The target was the bacterial DNA mimic protein DMP19 C-terminal domain-containing protein.

Target sequence: MNPGDVVDLVMELESEVNNGGLHQFFYNSSGDSTSDTINALESIGATVFADILRRAASKFPGNMPPRDTMQRRALMQEKLPRADVFRDLDKEFLAYPEDLSGLIAAYKRQFPNVAFRAREEI

Starting nanobody, numbered sequentially along the chain: QVQLQESGGGLVQAGGSLRLSCAASGTTFSSNNYGWYRQAPGKEREFVATITYNGTTYYADSVKGRFTISRDNAKNTVYLQMNSLKPEDTAVYYCAVVVISGGVTRYWGQGTQVTVSS

This is the structural model for those sequences.
Amino acid sequence: MNPGDVVDLVMELESEVNNGGLHQFFYNSSGDSTSDTINALESIGATVFADILRRAASKFPGNMPPRDTMQRRALMQEKLPRADVFRDLDKEFLAYPEDLSGLIAAYKRQFPNVAFRAREEI
Amino acid sequence: QVQLQESGGGLVQAGGSLRLSCAASGTTFSSNNYGWYRQAPGKEREFVATITYNGTTYYADSVKGRFTISRDNAKNTVYLQMNSLKPEDTAVYYCAVVVISGGVTRYWGQGTQVTVSS
Repeated sequence: MNPGDVVDLVMELESEVNNGGLHQFFYNSSGDSTSDTINALESIGATVFADILRRAASKFPGNMPPRDTMQRRALMQEKLPRADVFRDLDKEFLAYPEDLSGLIAAYKRQFPNVAFRAREEI
Repeated sequence: QVQLQESGGGLVQAGGSLRLSCAASGTTFSSNNYGWYRQAPGKEREFVATITYNGTTYYADSVKGRFTISRDNAKNTVYLQMNSLKPEDTAVYYCAVVVISGGVTRYWGQGTQVTVSS
């Protein structure tokens, strides 16, 4: 996974969770890339955030949400119909247990030749 | 309804200390996470510290060992004790709360200025 994709995935996760929690992250197309997003968090050293997302993913059958958006939405409507299923994990995420913006910045500095997208572009 | 009021900012010499307070109302204080953020002129707002509803704390690397976040549930107040202040700590400091009640809503205080002279 290239460094641009790593940063884009982490920033999309952060945006979705700050806007509508983990339920919104999984419900929207961002959830298609849940496994890649966990790996992206690990790549920047955001291991606590990666653990939070991994524990959220474990609420799905098979311990991972389906990659297909429509299949995942149908599964959420049946098995995870209420956003409050993620309430405690949302609280953990939104407590910002790691300096996420600092980890993103440090990661970007390792790749000076990459044109990273701004948060406004995500 | 939800209101956050910061106080305790001011001018201080490098190496000095300040204690910021954030009085919260319009929400169940003990149920929420609270955080401090800061914004220097021409820069993005950055995370400083957070304290969870059950008392766990987290800090930005730039302030670890110098700043301490705490809460007093009886006073509905969050504190930031800032020691060994540096000129680069100069910023407007904001208190924030995230209320999770079916959706996610973040509320901010008006901010308090901290200026650290060299």

All structures and effects on binding here came from computation and are presumably reasonable guesses, but none was measured.

## Round 1: I100G

With I100G engineered into the nanobody, the target was predicted to find it a looser partner. I100, in CDR3, had rested against target D90 and K91. Glycine has no side chain to cover them and makes a loop more flexible, which may explain why the variant could not be placed reliably. The starting design remained the reference.

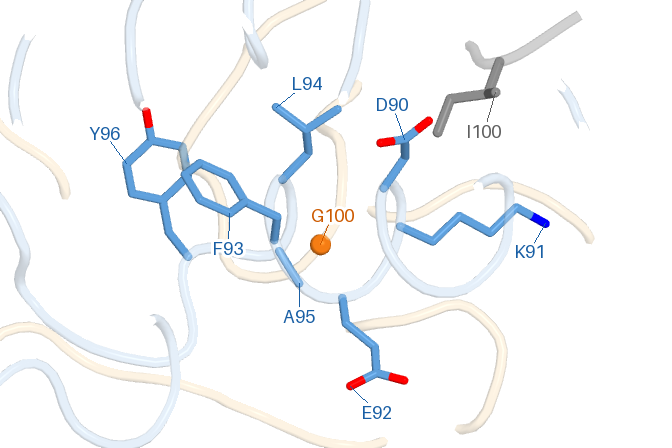
I100G overlaid on the reference pose near target D90 and K91, with the old side chain in gray, the new in orange and target residues in blue. These views use one predicted model apiece and draw its polar contacts as dashes; the text follows the consensus of the predictions, so the two can differ.

## Round 2: Y58F

Where Y58F was made, predicted affinity slipped. The CDR2 tyrosine had lain against target A95 and P97, whereas the variant's position was uncertain. Phenylalanine lacks only the hydroxyl, and the ring's contacts did not explain the loss. The change was dropped.

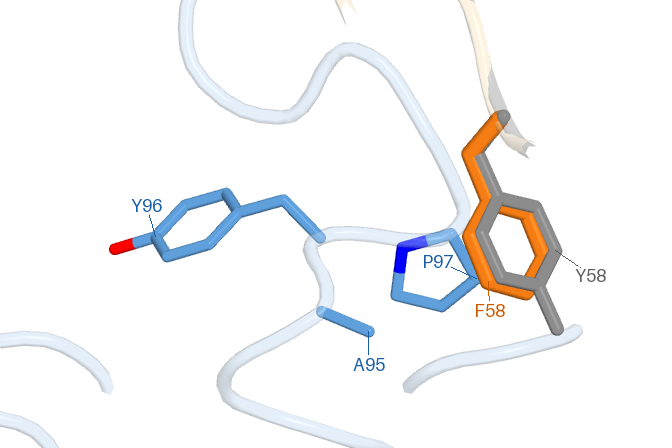
Y58F overlaid on the reference pose beside target A95, Y96 and P97.

## Round 3: V104L

Following V104L, the modelled complex was less stable. V104, in CDR3, had fitted against target G20 and L94. Leucine is also hydrophobic but reaches further, perhaps too far for a spot so close to the target's backbone. No dependable arrangement emerged, and valine stayed.

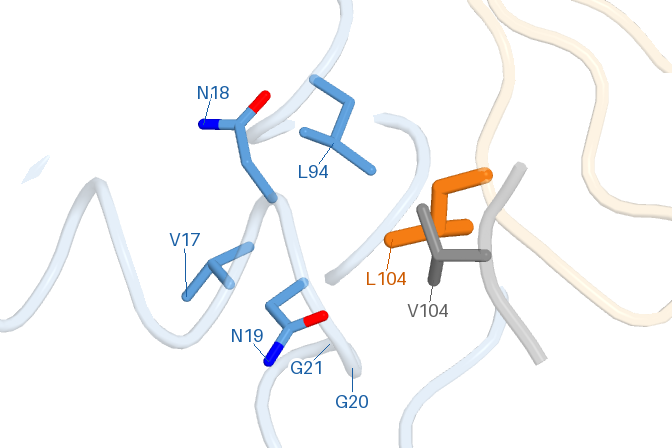
V104L near target G20 and L94.

## Round 4: R106D

R106D weakened predicted binding. The CDR3 arginine had hydrogen-bonded to target N18, while the variant found no convincing position. Aspartate is shorter, oppositely charged and a poor hydrogen-bond donor, so it probably could not take over that role. Arginine was kept.

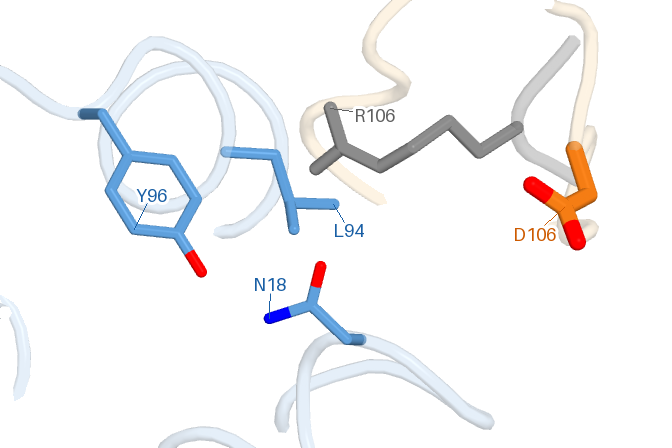
R106D overlaid on the reference pose near target N18, L94 and Y96.

## Round 5: G102S

Once G102S was made, the nanobody was expected to grip the target more loosely than the reference did. G102 had only grazed target A83, too little contact to explain why the placement became unreliable. CDR3 may have needed a backbone turn that glycine makes more easily. Serine was not adopted.

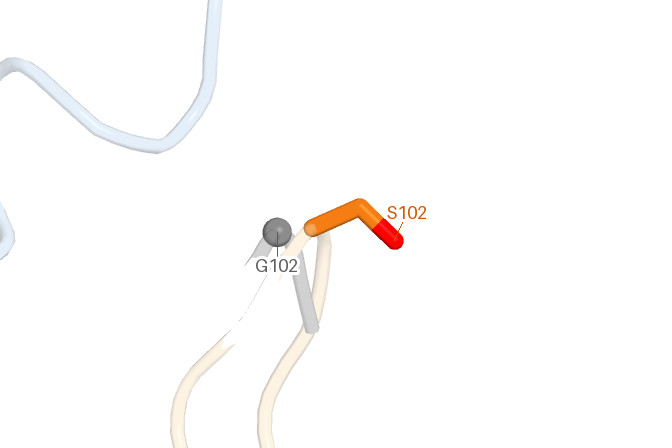
G102S, with no target residue close enough to be drawn.

## Round 6: T105Q

T105Q was examined, and it diminished predicted binding. This CDR3 threonine had no consistent contact with the target, so the contacts offered no reason for the variant's uncertain placement. The reference stood.

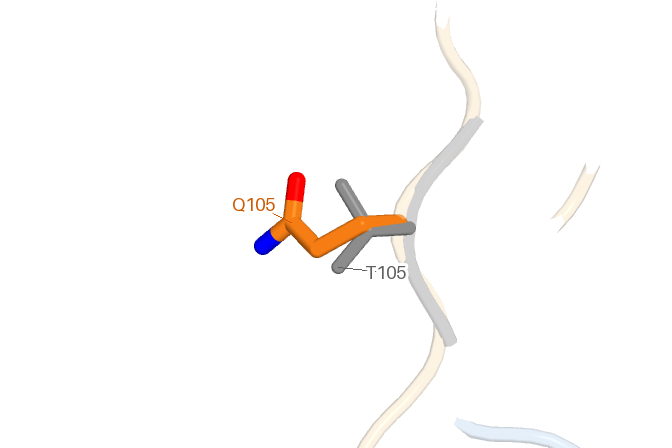
T105Q overlaid on the reference pose, with no target residue close enough to be drawn.

## Round 7: V104T

With V104T built in, the nanobody was a looser partner in the prediction, and its position was unresolved. Threonine has nearly valine's shape but would put a hydroxyl against target G20 and L94. Together with round 3, this suggested that the site preferred a side chain both compact and nonpolar. Valine stayed again.

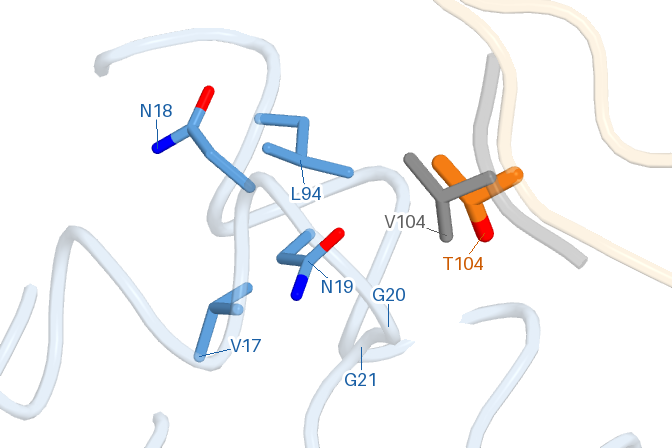
V104T overlaid on the reference pose near target G20 and L94.

## Round 8: N33L and T52P

Where N33L and T52P were made together, predicted affinity climbed sharply. In CDR1, N33 had hydrogen-bonded to the backbone of target K91; leucine instead nestled against target L94 and Y96. In CDR2, T52 had only brushed target A95, whereas proline sat against both A95 and Y96. Two nonpolar side chains now covered a hydrophobic stretch, a plausible source of the gain, though this round could not separate their contributions.

The nanobody also shifted. Its Y58 gained a hydrogen bond to the backbone of target Y96, its Y53 reached target A95, and its framework E44 met target E120. Binder F47 lost contact with target Y96, and binder T50 and Y58 no longer lay against A95. This design became the reference.

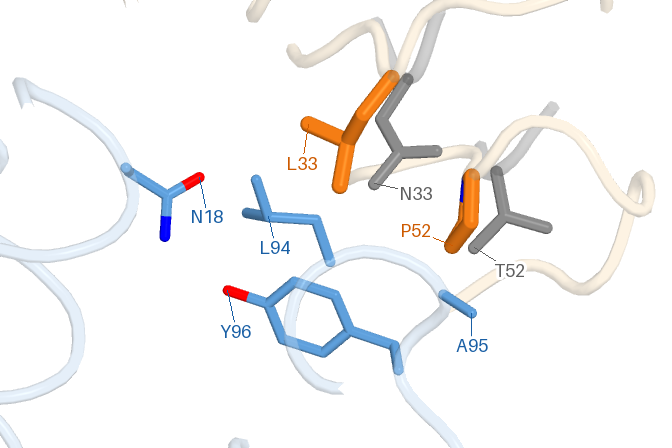
N33L and T52P near target L94, A95 and Y96, with the old binder overlaid on the new pose.

## Round 9: N54D and Y58W

Following N54D and Y58W, the modelled complex was much less stable and had no trustworthy arrangement. N54, in CDR2, had skimmed target A95, while Y58 had lain along target Y96, E98 and D99. The new aspartate might have been repelled by this acidic region, but the pair alone could not show which change was responsible. Neither was carried into the next round.

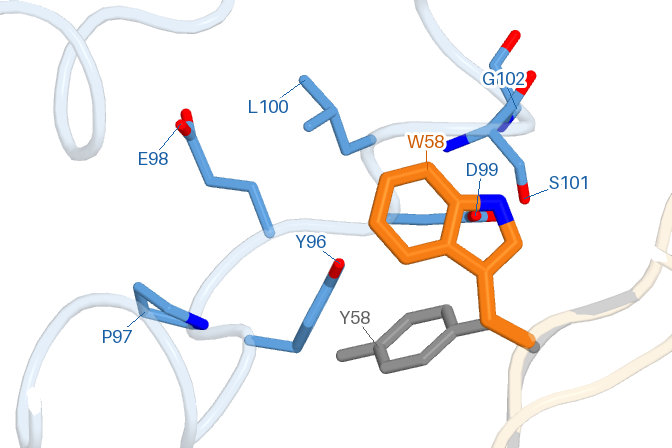
Y58W overlaid on the reference pose beside target Y96, E98 and D99.

## Round 10: Y59F and I100L

Y59F with I100L greatly weakened predicted binding. Binder Y59 had made only glancing contact with target S101, and I100 had rested on target K91 and L94. Leucine branches differently and may have fitted that surface less well, although the lost tyrosine hydroxyl could also have mattered. The variant could not be positioned with confidence and was discarded.

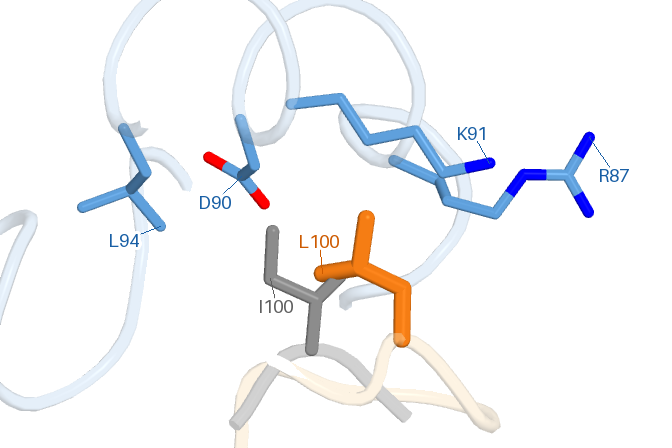
I100L near target R87, D90, K91 and L94.

## Round 11: Y53K and Y58H

Once Y53K and Y58H were made, the expected grip was far looser than the reference's, and the placement was doubtful. Y53 had covered target A95, and Y58 the stretch around target Y96. A flexible, charged lysine and a smaller, more polar histidine probably offered poorer packing than the two tyrosines, though either could have caused the loss. Both were dropped.

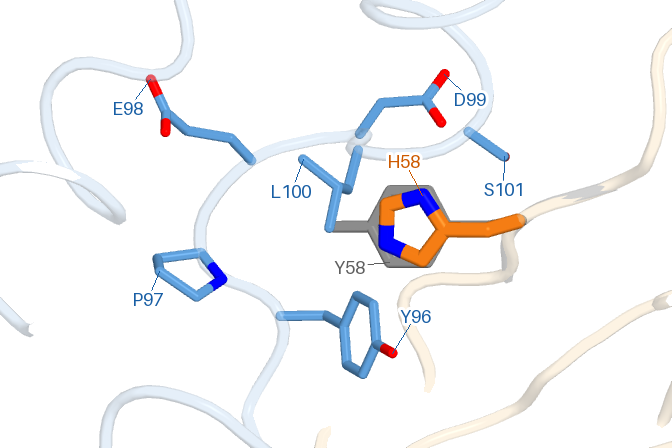
Y58H overlaid on the reference pose beside target Y96, E98 and D99.

## Round 12: P52G and V98G

P52G and V98G were examined together, and they severely diminished predicted binding. P52 had contacted target A95 and Y96, and V98, in CDR3, had contacted target L94. The glycines removed nonpolar surface from both places and probably loosened both loops. No reliable complex was found, and the reference was unchanged.

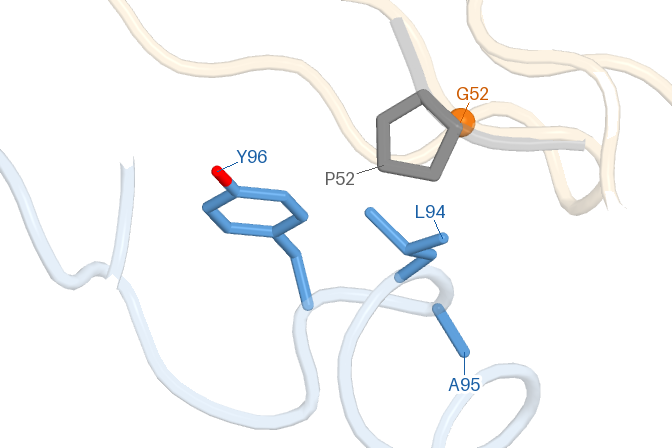
P52G overlaid on the reference pose near target L94, A95 and Y96.

## Round 13: V98Y and R106Y

With V98Y and R106Y engineered in, the target was predicted to find the nanobody a much looser partner, with no settled position. V98 had abutted target L94, where a ring may have been too bulky. R106 had lain along target N18 and N19, hydrogen-bonding to N19 and forming a salt bridge with target E121, which tyrosine cannot do. Either change could have accounted for the result, and neither was kept.

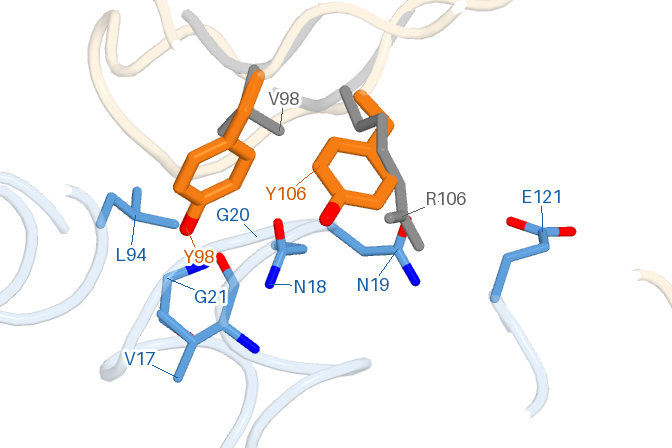
V98Y and R106Y overlaid on the reference pose near target N18, N19, L94 and E121.

## Round 14: T105W

Where T105W was made, predicted affinity fell steeply. Threonine had lightly touched target N18 and N19. Tryptophan made no lasting contact, and the nanobody sat differently on the target. The large ring may have disturbed CDR3 without adding useful surface. The change was rejected.

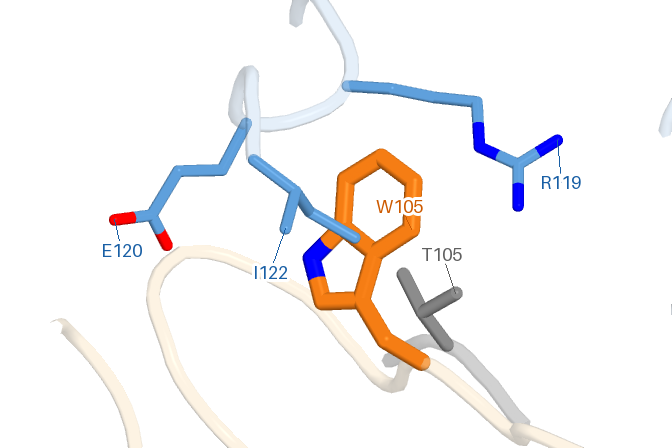
T105W near target R119, E120 and I122, with the old binder overlaid on the new pose.

## Round 15: Y58W

Following Y58W alone, the modelled complex was more stable. Like tyrosine, tryptophan hydrogen-bonded to the backbone of target Y96 and lay along Y96, E98 and D99. Its broader ring presumably covered the same stretch more fully, and binder E44 also gained a contact with target A118. This pointed to N54D, alone or in combination, as the source of the loss in round 9. The variant became the reference.

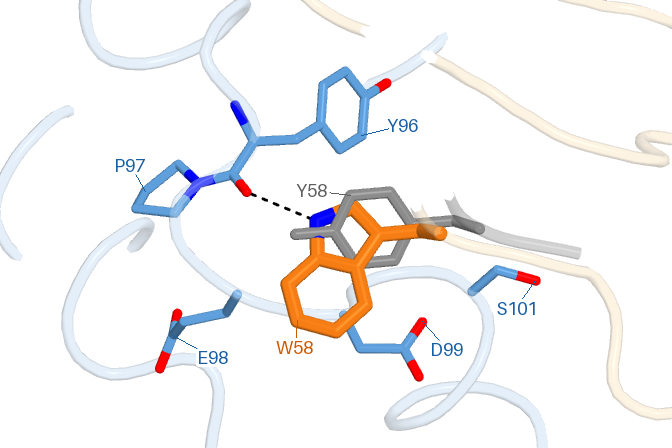
Y58W beside target Y96, P97, E98, D99 and S101.

## Round 16: V98F and V104A

V98F with V104A weakened predicted binding markedly and left the placement unclear. V98 had fitted against target N18 and L94, and V104 against target G20, G21, D90 and L94. Phenylalanine may have crowded the first site, or alanine underfilled the second. Both valines were retained.

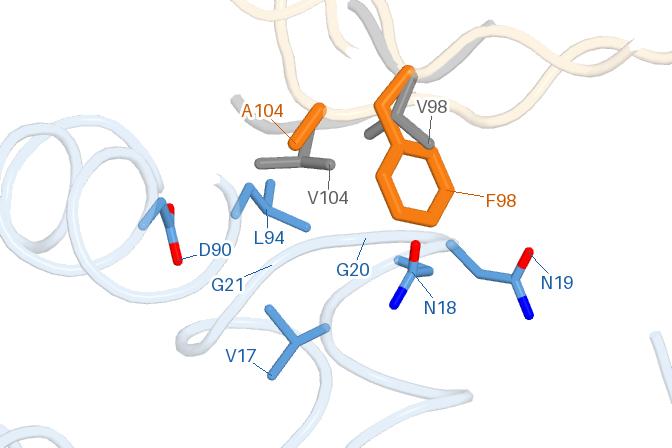
V98F and V104A overlaid on the reference pose near target N18, G20, G21, D90 and L94.

## Round 17: P52G

Once P52G was made on its own, the nanobody was expected to hold the target far more loosely than the reference did. Glycine kept none of proline's steady contact with target A95 and Y96, and binder E44 lost target A118. Proline therefore mattered in its own right, probably through both its nonpolar ring and its stiffening of CDR2. It was kept.

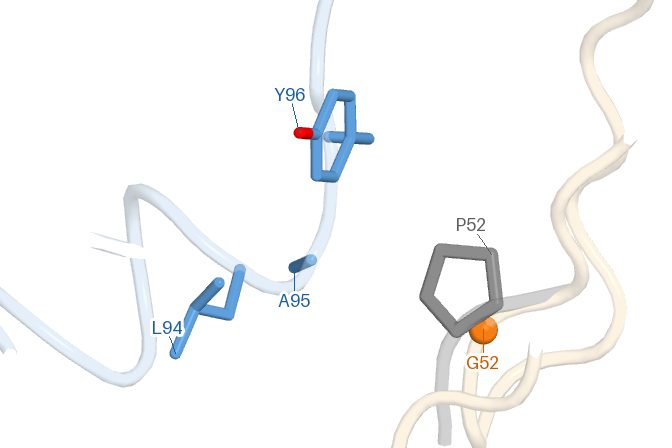
P52G near target L94, A95 and Y96.

## The final design and the target's preferences

The best design came from round 15 and carried N33L, T52P and Y58W. It had a confidently modelled interface and was predicted to bind far better than the starting nanobody.

Final sequence: QVQLQESGGGLVQAGGSLRLSCAASGTTFSSNLYGWYRQAPGKEREFVATIPYNGTTWYADSVKGRFTISRDNAKNTVYLQMNSLKPEDTAVYYCAVVVISGGVTRYWGQGTQVTVSS

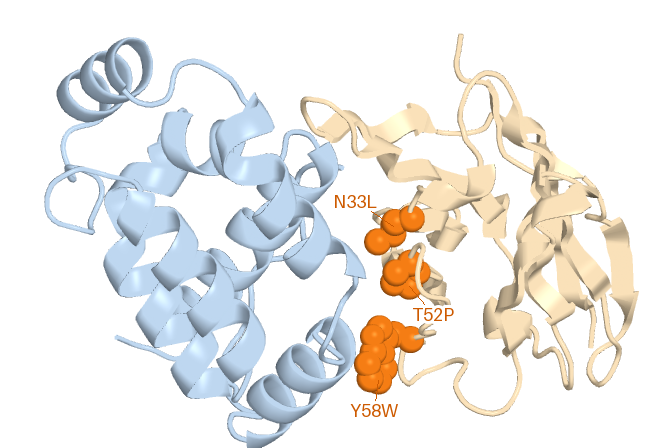
The final complex, with the target in pale blue, the binder in pale orange and side chains that differ from the start as orange spheres.

The predictions favored close nonpolar coverage of target L94, A95 and Y96. Binder L33 and P52 supplied much of it, with V98, I100 and V104 gathered around L94 and Y53 against target K91 and A95. Binder position 58 did best with a broad aromatic side chain able to donate a hydrogen bond, and position 104 with a compact hydrophobic one.

Polar contacts surrounded this core. Binder R106 hydrogen-bonded to target N19, Y53 to the backbone of target K91, and the G102 backbone to that of target D84. Framework D61 and K64 formed salt bridges with target R109 and D99 respectively, while framework R45 and W108 lay against target I122, though these framework positions were never varied.

The predictions argued against glycine at binder positions 52 and 100, phenylalanine at 58, a longer or polar side chain at 104, and aspartate at 106. They also disfavored the replacements tried at G102 and T105, despite the sparse contacts those residues had when changed. Aspartate at 54 and aromatic rings at 98 looked unfavorable too, but were tested only alongside other changes.